Target, the plant serine/threonine-protein kinase BSK1 (possibly a single domain of it): MVSPTVHARRSLCYLLCDQPDAALQDAMQAQCVYPEWSTAFYMQSVALAKLEMHKDAADMLSEATGLEEKRQRGR

Starting binder, a nanobody (VHH), numbered sequentially rather than by an antibody scheme: QVQLQESGGGLVQPGGSLRLSCAASGRTSNIQSGSWFRQAPGKEREFVAVAFVSPGKTFYADSVQGRFTVSRDDAKNTVYLQMNSLKPEDTAVYYCAIRLREDDIGFFRYWGQGTQVTVSA

Computed backbone of the complex, before any changes:
């Protein structure tokens, strides 16, 4: 069993190594394990932006921001 | 709102092939991406593949890279997963998921009921 924070950390490492495809894979896996974890969507947004998929990156950023706002208001 | 129906699962020998289909009905004009996930007994659900509608790019989990191909038929509102060189470790229930763009009501992700794929010698 792998912690979702491991996927996010590996995703960041791939971004730093200029491998956004691999970063996106790990960010999608993090979302799969924790569906409402805003970090997973932030990581998807960054990976998609580096892949020049800016519209999709903006969608993921909005999802992440919305989840963060929901968490701060509800718990 | 979108409804999803997966099909194409079944029993296959190692090395075999299957093609999964995910037919979307309802309001499908604003789809961002179509994805496949899977869940094996006793394991957590895992990402398999995603196809983005625009710019039409696809991405795969390492475990299936080179063996699986995700594709779309926009005329039929259907997402496909072509699975080749199947291994026993690919045995799982496969789920289709669709994500709509944010200008739709909510950021709702639509999921199908799943289709069983069993790979056994």
């Amino acid at each position: 069993m792998v912690s979702p924070t491991v996927h996010a950390r590996r995703s960041l490492c791939y971004l730093l190594c200029d491998q956004p495809d691999a970063a996106l894979q790990d960010a999608m896996q993090a979302q799969c394990v924790y569906p409402e974890w805003s970090t997973a969507f932030y990581m998807q947004s960054v990976a998609l932006a580096k892949l020049e998929m800016h519209k999709d990156a903006a969608d993921m950023l909005s999802e992440a921001t919305g989840l963060e706002e929901k968490r701060q208001r509800g718990r | 709102q979108v409804q999803l129906q997966e099909s194409g699962g079944g029993l296959v020998q190692p090395g075999g092939s299957l093609r999964l289909s995910c037919a979307a009905s309802g309001r499908t004009s604003n789809i961002q991406s179509g994805s496949w996930f899977r869940q094996a007994p006793g394991k957590e659900r895992e990402f398999v593949a995603v196809a983005f509608v625009s710019p039409g790019k696809t991405f795969y989990a390492d475990s299936v890279q080179g063996r699986f191909t995700v594709s779309r038929d926009d005329a039929k509102n259907t997402v496909y997963l072509q699975m080749n060189s199947l291994k026993p470790e690919d045995t799982a229930v496969y789920y289709c998921a669709i994500r709509l763009r944010e200008d739709d009501i909510g950021f709702f992700r639509y999921w199908g009921q799943g289709t069983q794929v069993t790979v056994s010698a």

The site was mostly helical. The binder's framework residues Phe37, Arg45 and Phe47, with Val50 of CDR2, covered the target's Gln25, Met28 and Cys32. Phe52, Lys57 and Phe59 of CDR2 met a hydrophobic patch formed by the target's Leu24, Leu48, Leu51 and Met53, while CDR3 faced an acidic stretch around its Asp59 and Glu63. All structures and binding effects described here were computed, not measured.

## Variant 1: positions 52 and 101

With Phe52 to Leu in CDR2 and Arg101 to Lys in CDR3, the binder was expected to bind less tightly than the starting design. Phe52 had rested against the target's Leu24, Leu48, Met53 and Asp56, and Arg101 had formed a salt bridge with its Asp59. Both mutations shortened a contacting side chain, but the variant could not be placed reliably, so the cause remained open.

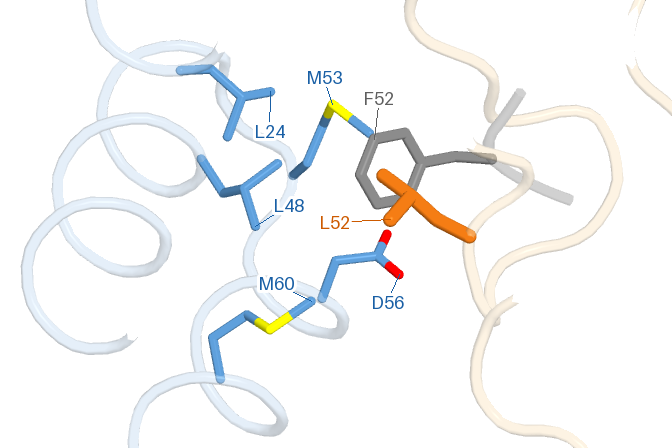
Binder Phe52 to Leu near target Leu24, Leu48, Met53 and Asp56, with the old side chain gray, the new one orange and target residues blue. These views use one predicted model apiece and draw its polar contacts as dashes; only those that persist from model to model count as bonds in the text.

## Variant 2: positions 35 and 55

Ser35 to Trp in CDR1 and Pro55 to His in CDR2 left predicted binding flat against the starting design. Tryptophan packed against the target's Met28, which serine had only grazed, and histidine brushed its Glu52 and Met53. Several binder phenylalanines gained contacts too, but the binder's Arg109 lost its salt bridge to target Glu63. Gains and losses may have cancelled, and neither mutation was kept.

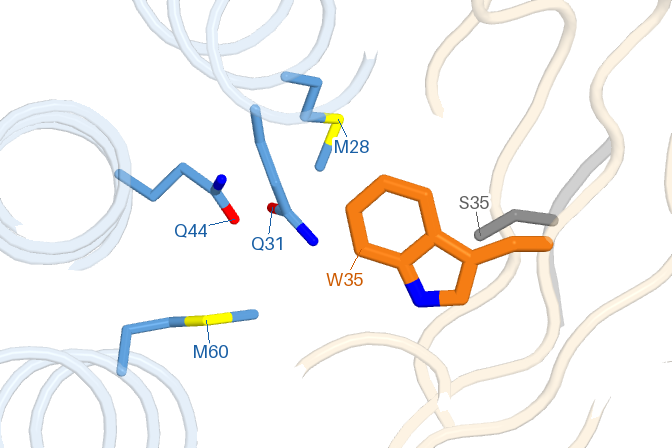
Binder Ser35 to Trp near target Met28, Gln31, Gln44 and Met60.

## Variant 3: positions 32 and 54

The affinity of the variant with Gln32 to Arg in CDR1 and Ser54 to His in CDR2 was estimated to be close to that of the starting design. Arginine turned a faint contact with the target's Asp59 into a salt bridge, while histidine, like serine, stayed at the fringe of the interface. The new charge pair brought no evident net gain, and the starting design stayed.

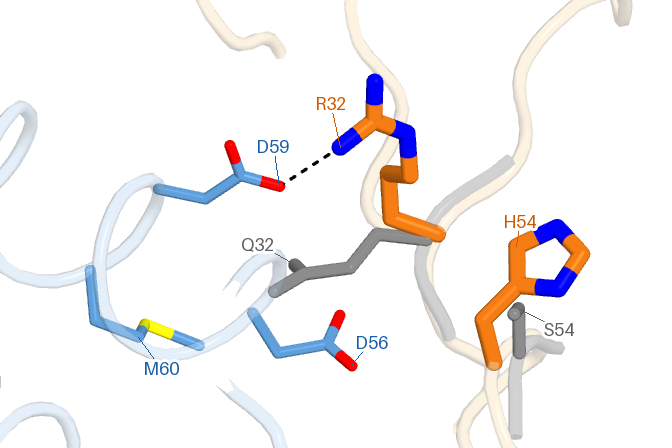
Binder Gln32 to Arg and Ser54 to His near target Asp56, Asp59 and Met60.

## Variant 4: positions 99 and 107

Arg99 to Tyr with Phe107 to Gln, both in CDR3, was predicted to be strongly affinity-reducing. Arg99 had lain against the target's Met60, and Phe107 against its Glu63. No dependable pose emerged for the variant. Removing a positive charge beside an acidic surface may have hurt, though the two mutations could not be separated.

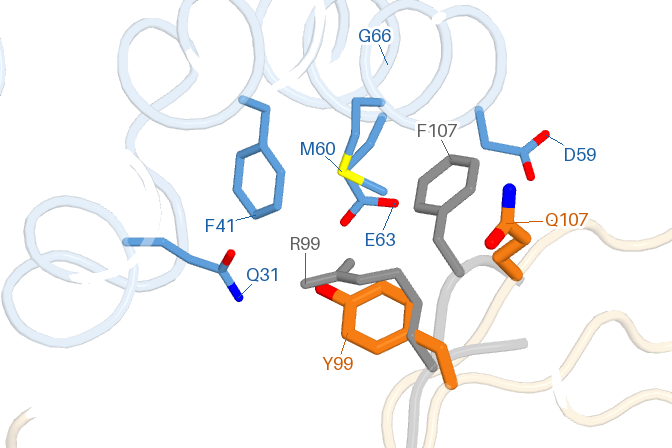
Binder Arg99 to Tyr and Phe107 to Gln near target Asp59, Met60 and Glu63, with the variant laid onto the earlier design's pose.

## Variant 5: positions 34 and 55

In the presence of Gly34 to Ala in CDR1 and Pro55 to Ser in CDR2, modelled binding appeared enhanced. Proline had made no stable contact, whereas serine sat against the target's Met53 and hydrogen-bonded to its Asp56. A small hydroxyl suits a neighboring carboxylate, making this a plausible source of the gain. Position 34 stayed out of contact, although alanine might have helped indirectly. Both mutations were carried forward in the new best design so far.

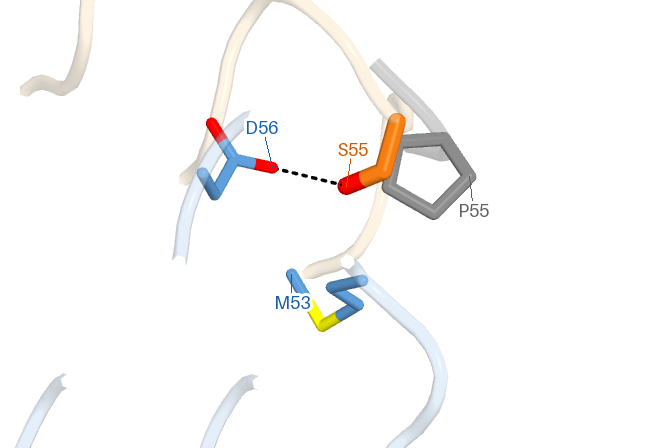
Binder Pro55 to Ser beside target Met53 and Asp56.

## Variant 6: positions 52 and 99

With Phe52 to Leu and Arg99 to Phe, the binder was expected to bind far less tightly than the best design so far. In that design, Arg99 lay along the target's Met60 and formed a salt bridge with its Glu63, which phenylalanine cannot do. Leucine also offered less surface than Phe52 to the target's Leu48 and Met53. Again there was no reliable pose to test these explanations.

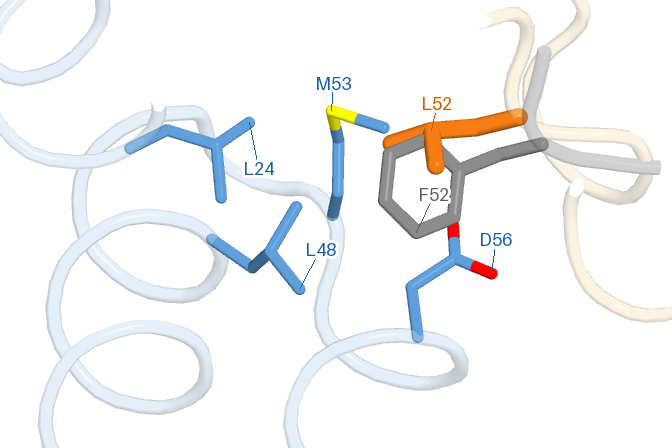
Binder Phe52 to Leu near target Leu24, Leu48, Met53 and Asp56.

## Variant 7: positions 32 and 57

Gln32 to Lys in CDR1 and Lys57 to Arg in CDR2 moved predicted binding up from the best design so far. Lys32 formed a salt bridge with the target's Asp59, apparently taking over from the binder's Arg101, which lost its own. Arg57 kept lysine's contact with target Met53 and added a hydrogen bond to the backbone of target Leu51, a role suited to its long, donor-rich side chain. Either mutation could have contributed, and both were kept in the new best design so far.

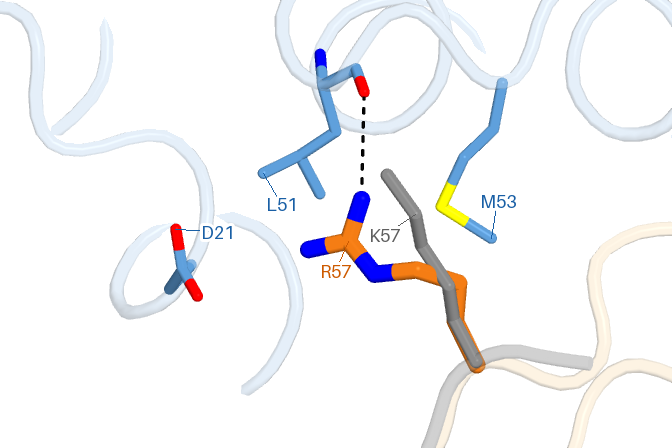
Binder Lys57 to Arg near target Asp21, Leu51 and Met53.

## Variant 8: positions 57 and 107

The affinity of the variant with Arg57 to Met and Phe107 to Gln was estimated to be lower than that of the best design so far. Methionine still lay against the target's Met53 but could not hydrogen-bond to the backbone of its Leu51. Phe107 had spanned target Asp59, Ser62 and Glu63, while glutamine reached only Glu63. Either loss could have mattered.

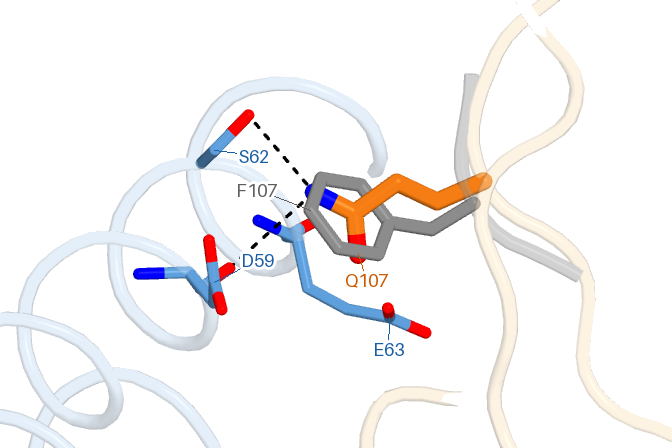
Binder Phe107 to Gln beside target Asp59, Ser62 and Glu63.

## Variant 9: positions 50 and 57

Val50 to Asp with Arg57 to Ser, both in CDR2, was predicted to be sharply affinity-reducing. Aspartate still touched the target's Met28, but placing a charge against that nonpolar side chain was probably costly. Serine lost the bond to target Leu51 and only skimmed Met53. The binder's Phe59 also slipped off those two residues, suggesting a wider disturbance of CDR2.

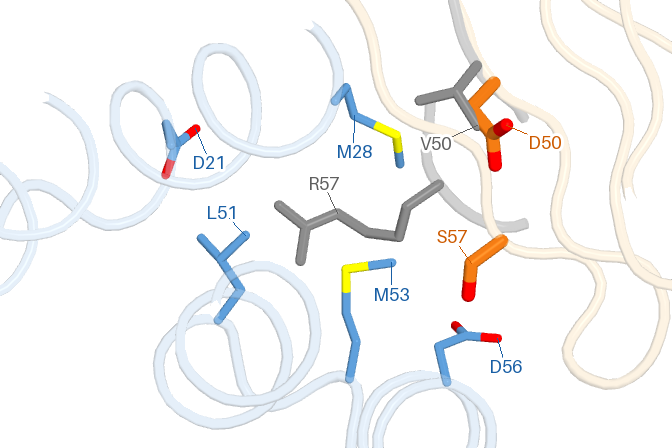
Binder Arg57 to Ser and Val50 to Asp near target Met28, Leu51 and Met53.

## Variant 10: positions 32 and 50

In the presence of Lys32 to Tyr and Val50 to Phe, modelled binding appeared greatly diminished. Tyrosine traded the salt bridge with target Asp59 for a hydrogen bond to Glu63. Phenylalanine reached the target's Gln31 as well as Met28, but the binder's Arg57 lost its bond to target Leu51, and its Arg109 left target Phe41. The larger rings may have made their new contacts by nudging the binder out of position.

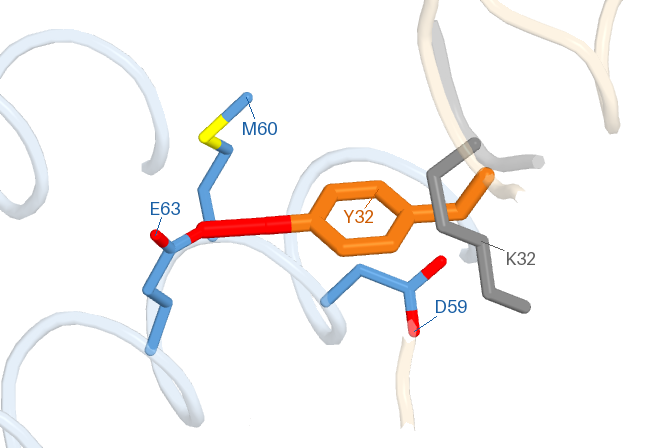
Binder Lys32 to Tyr near target Asp59, Met60 and Glu63.

## Variant 11: positions 57 and 59

With Arg57 to Leu and Phe59 to Leu in CDR2, the binder was expected to bind less tightly. Leu57 retained the contact with target Met53 but not the backbone hydrogen bond. Leu59 touched the target's Leu24 and Gln25, giving up the Leu51 and Met53 contacts of the ring, and the binder's Phe52 also left Met53. Hydrophobicity alone seemed insufficient at this patch, where reach and shape probably counted too.

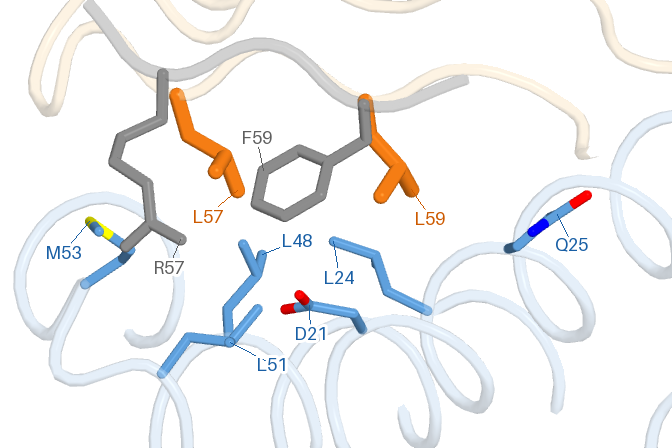
Binder Phe59 to Leu and Arg57 to Leu near target Leu24, Gln25, Leu51 and Met53.

## Variant 12: positions 32 and 52

Lys32 to Arg and Phe52 to Leu brought predicted binding down from the best design so far. Arginine preserved the salt bridge to target Asp59. Leucine kept the target's Leu48 and Asp56 but lost its Leu24 and Met53, and the binder's Arg57 no longer bonded to target Leu51. The missing ring was the likelier cause, consistent with the earlier variants carrying Leu52.

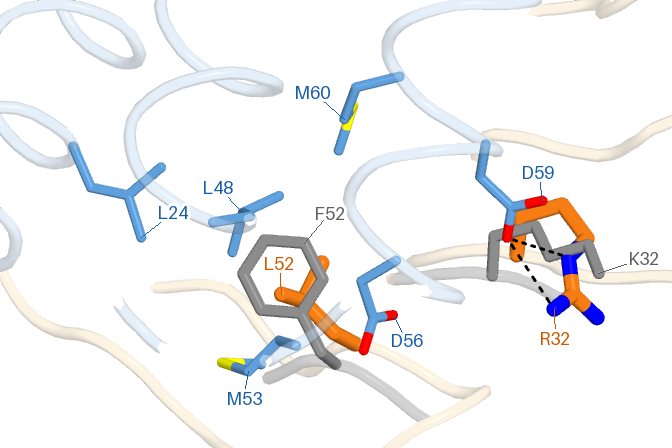
Binder Phe52 to Leu and Lys32 to Arg near target Leu24, Leu48, Met53, Asp56 and Asp59.

## Variant 13: positions 59 and 107

The affinity of the variant with Phe59 to Ser and Phe107 to Arg was estimated to be far below that of the best design so far. Serine made only glancing contact with the target's Asp21 and Leu24, abandoning its Leu51 and Met53. Arg107 touched target Glu63 without forming a salt bridge, and the binder's Arg109 lost its own bridge there. Uncovering the hydrophobic patch was probably expensive.

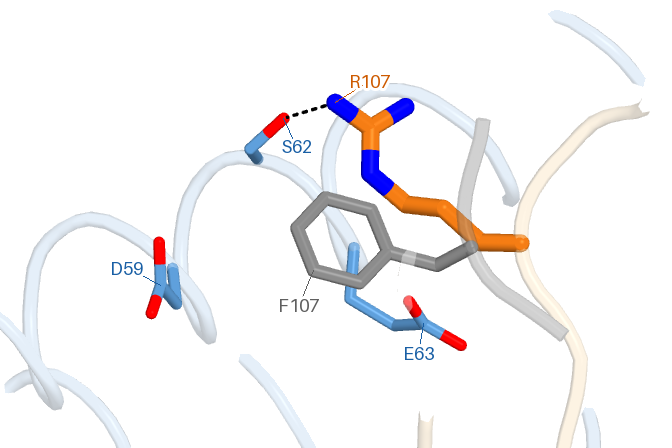
Binder Phe107 to Arg beside target Asp59, Ser62 and Glu63.

## Variant 14: positions 99 and 107

Arg99 to Gly with Phe107 to Glu was predicted to be affinity-reducing. Glycine gave up the packing against target Met60 and the salt bridge with Glu63. Glutamate covered the same residues as phenylalanine but brought a negative charge close to the target's Asp59 and Glu63, and the binder's Lys32 lost its salt bridge. Both mutations likely worsened the electrostatic match.

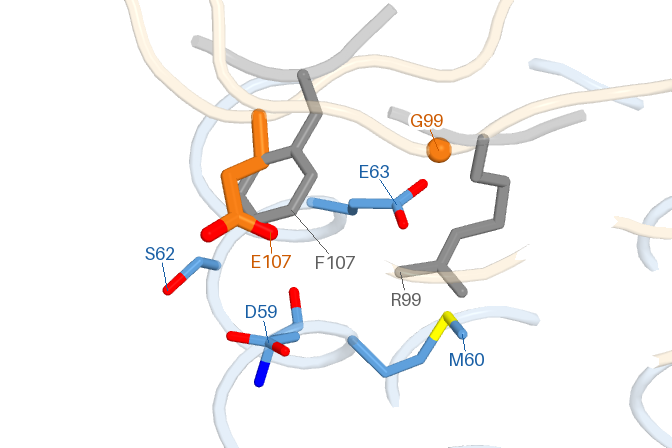
Binder Phe107 to Glu and Arg99 to Gly near target Asp59, Met60, Ser62 and Glu63.

## Variant 15: positions 32 and 101

In the presence of Lys32 to Ser and Arg101 to Lys, modelled binding appeared diminished. Serine lost the salt bridge to target Asp59, while Lys101 formed one where Arg101 had no longer made steady contact. Asp59 therefore still had a partner, and the contacts did not clearly explain the decline.

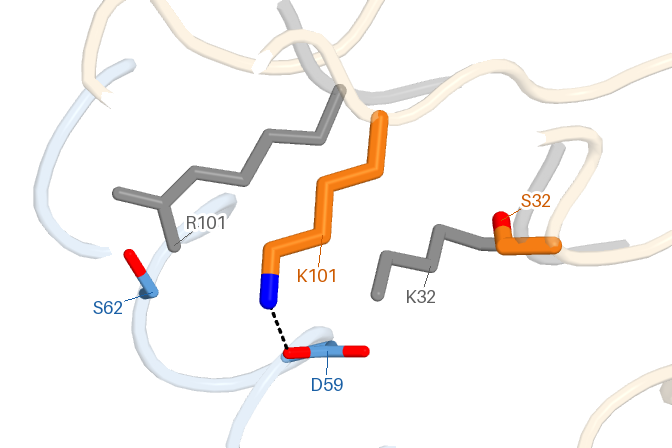
Binder Lys32 to Ser and Arg101 to Lys near target Asp59 and Ser62.

## Variant 16: positions 54 and 109

With Ser54 to Thr in CDR2 and Arg109 to Pro in CDR3, the binder was expected to bind less tightly. Threonine firmed up a light contact with the target's Lys55. Proline lost arginine's packing against target Phe41 and its salt bridge with Glu63. Because proline also restricts the backbone, altered loop shape was another possible cause.

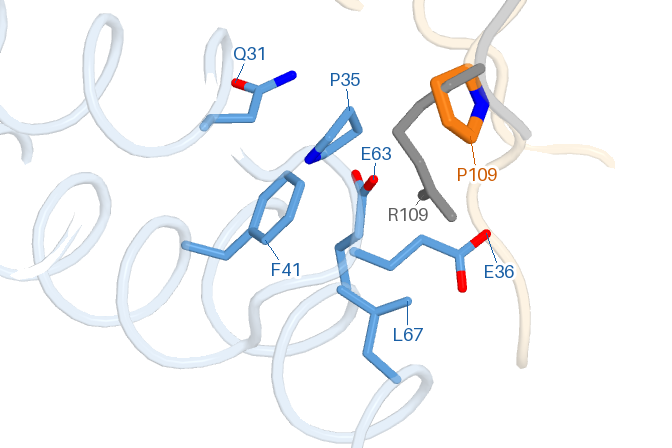
Binder Arg109 to Pro near target Pro35, Phe41 and Glu63.

## Variant 17: positions 32 and 55

Lys32 to Tyr and Ser55 to Lys sent predicted binding far below the best design so far. Tyrosine again exchanged the salt bridge for a hydrogen bond to target Glu63, although the binder's Arg101 resumed pairing with target Asp59. The new lysine lost serine's contacts with target Met53 and Asp56, and the binder's Arg57 lost its backbone bond. A long side chain may have fitted poorly at position 55, but tyrosine could have shared the blame.

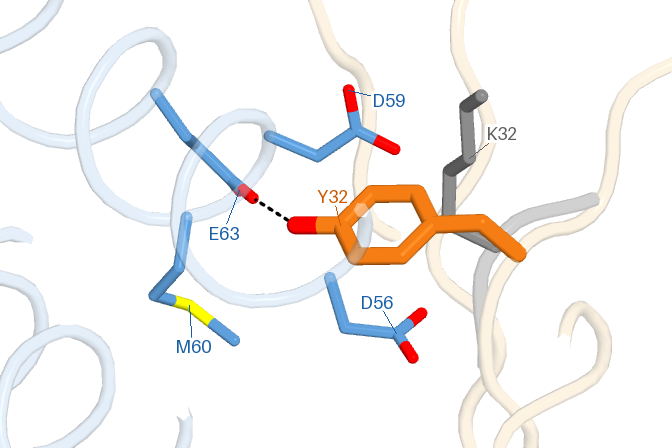
Binder Lys32 to Tyr near target Asp56, Asp59, Met60 and Glu63.

## Variant 18: positions 32 and 57

The affinity of the variant with Lys32 to Pro and Arg57 to Glu was estimated to be much lower than that of the best design so far. Proline lost the salt bridge to target Asp59. Glutamate stayed against target Met53 but could not donate a hydrogen bond to the Leu51 backbone, and the binder's Arg109 came away from target Phe41 and Glu63. Removing two positive charges and adding a negative one probably suited this acidic site badly.

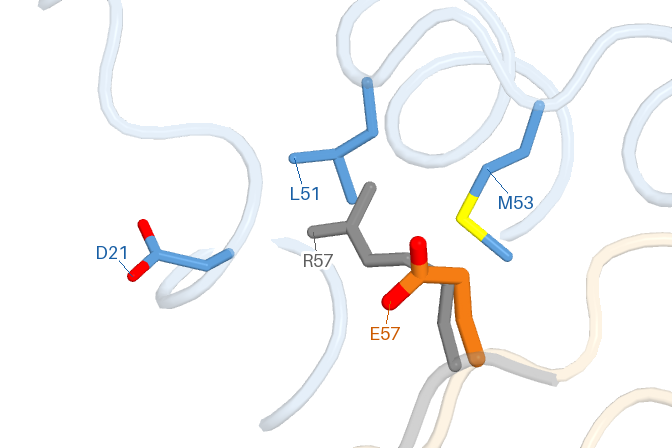
Binder Arg57 to Glu near target Asp21, Leu51 and Met53.

## Variant 19: positions 107 and 109

Phe107 to Arg with Arg109 to Leu was predicted to be roughly affinity-neutral, and was not adopted. Arg107 made no lasting contact, and Leu109 only brushed the target's Gln31, Pro35 and Phe41. However, the binder's Lys32 gained a salt bridge with target Glu63, and its Phe108 settled against target Phe41. These residues may have compensated. The tolerance of Arg107 here also pointed to Phe59 to Ser as the larger problem in variant 13.

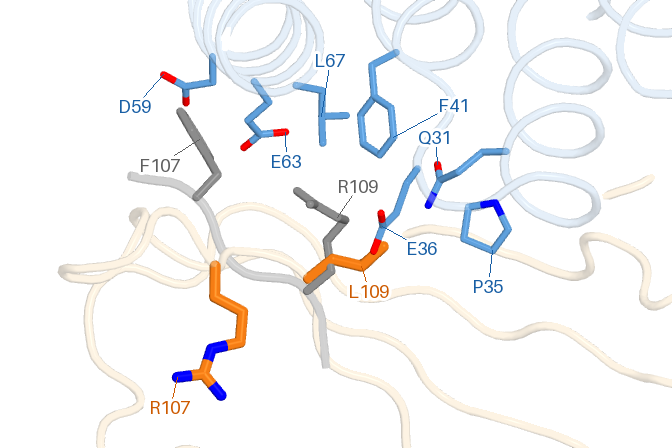
Binder Arg109 to Leu and Phe107 to Arg near target Gln31, Pro35, Phe41, Asp59 and Glu63.

## The resulting design

The best design overall was variant 7, which carried Gln32 to Lys, Gly34 to Ala, Pro55 to Ser and Lys57 to Arg. It was predicted to bind far better than the starting nanobody, with a confidently modelled interface.

Final sequence: QVQLQESGGGLVQPGGSLRLSCAASGRTSNIKSASWFRQAPGKEREFVAVAFVSSGRTFYADSVQGRFTVSRDDAKNTVYLQMNSLKPEDTAVYYCAIRLREDDIGFFRYWGQGTQVTVSA

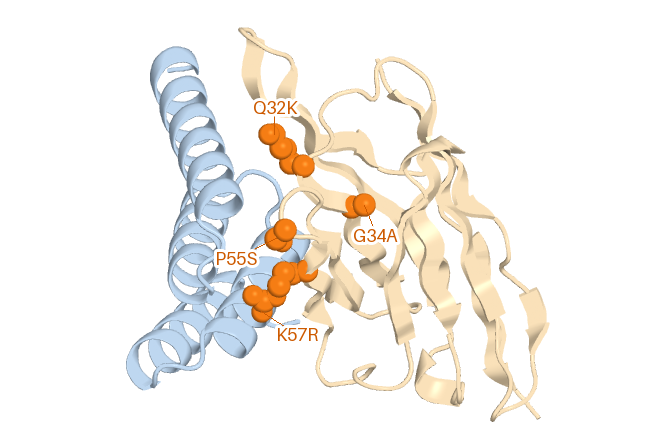
The whole final complex, with the target pale blue, the binder pale orange and the side chains that differ from the start as orange spheres.

## What the predictions favored

Mutations always came in pairs, so preferences at single positions remained inferences. At the target's hydrophobic patch, the predictions favored aromatic rings at binder positions 52 and 59, with compact, nonpolar Val50 against target Met28. Around the patch, they favored a small hydrogen-bonding serine at binder position 55 for target Asp56, and arginine at 57 for the backbone of target Leu51. The framework contacts with target Gln25, Gln29 and Cys32 were never tested by mutation.

At the acidic stretch, the predictions favored positive charge, with binder Lys32 facing target Asp59 and binder Arg99 facing target Met60 and Glu63. Phe107 and Arg109 of the binder added contacts there, but could be replaced together at little predicted cost.

The changes to avoid were those recurring in, or chemically consistent with, weaker predictions: smaller side chains at binder positions 52 and 59, loss of Arg57 or Arg99, acidic residues at 50, 57 or 107, bulk at 50, tyrosine at 32, lysine at 55, and proline at 32 or 109.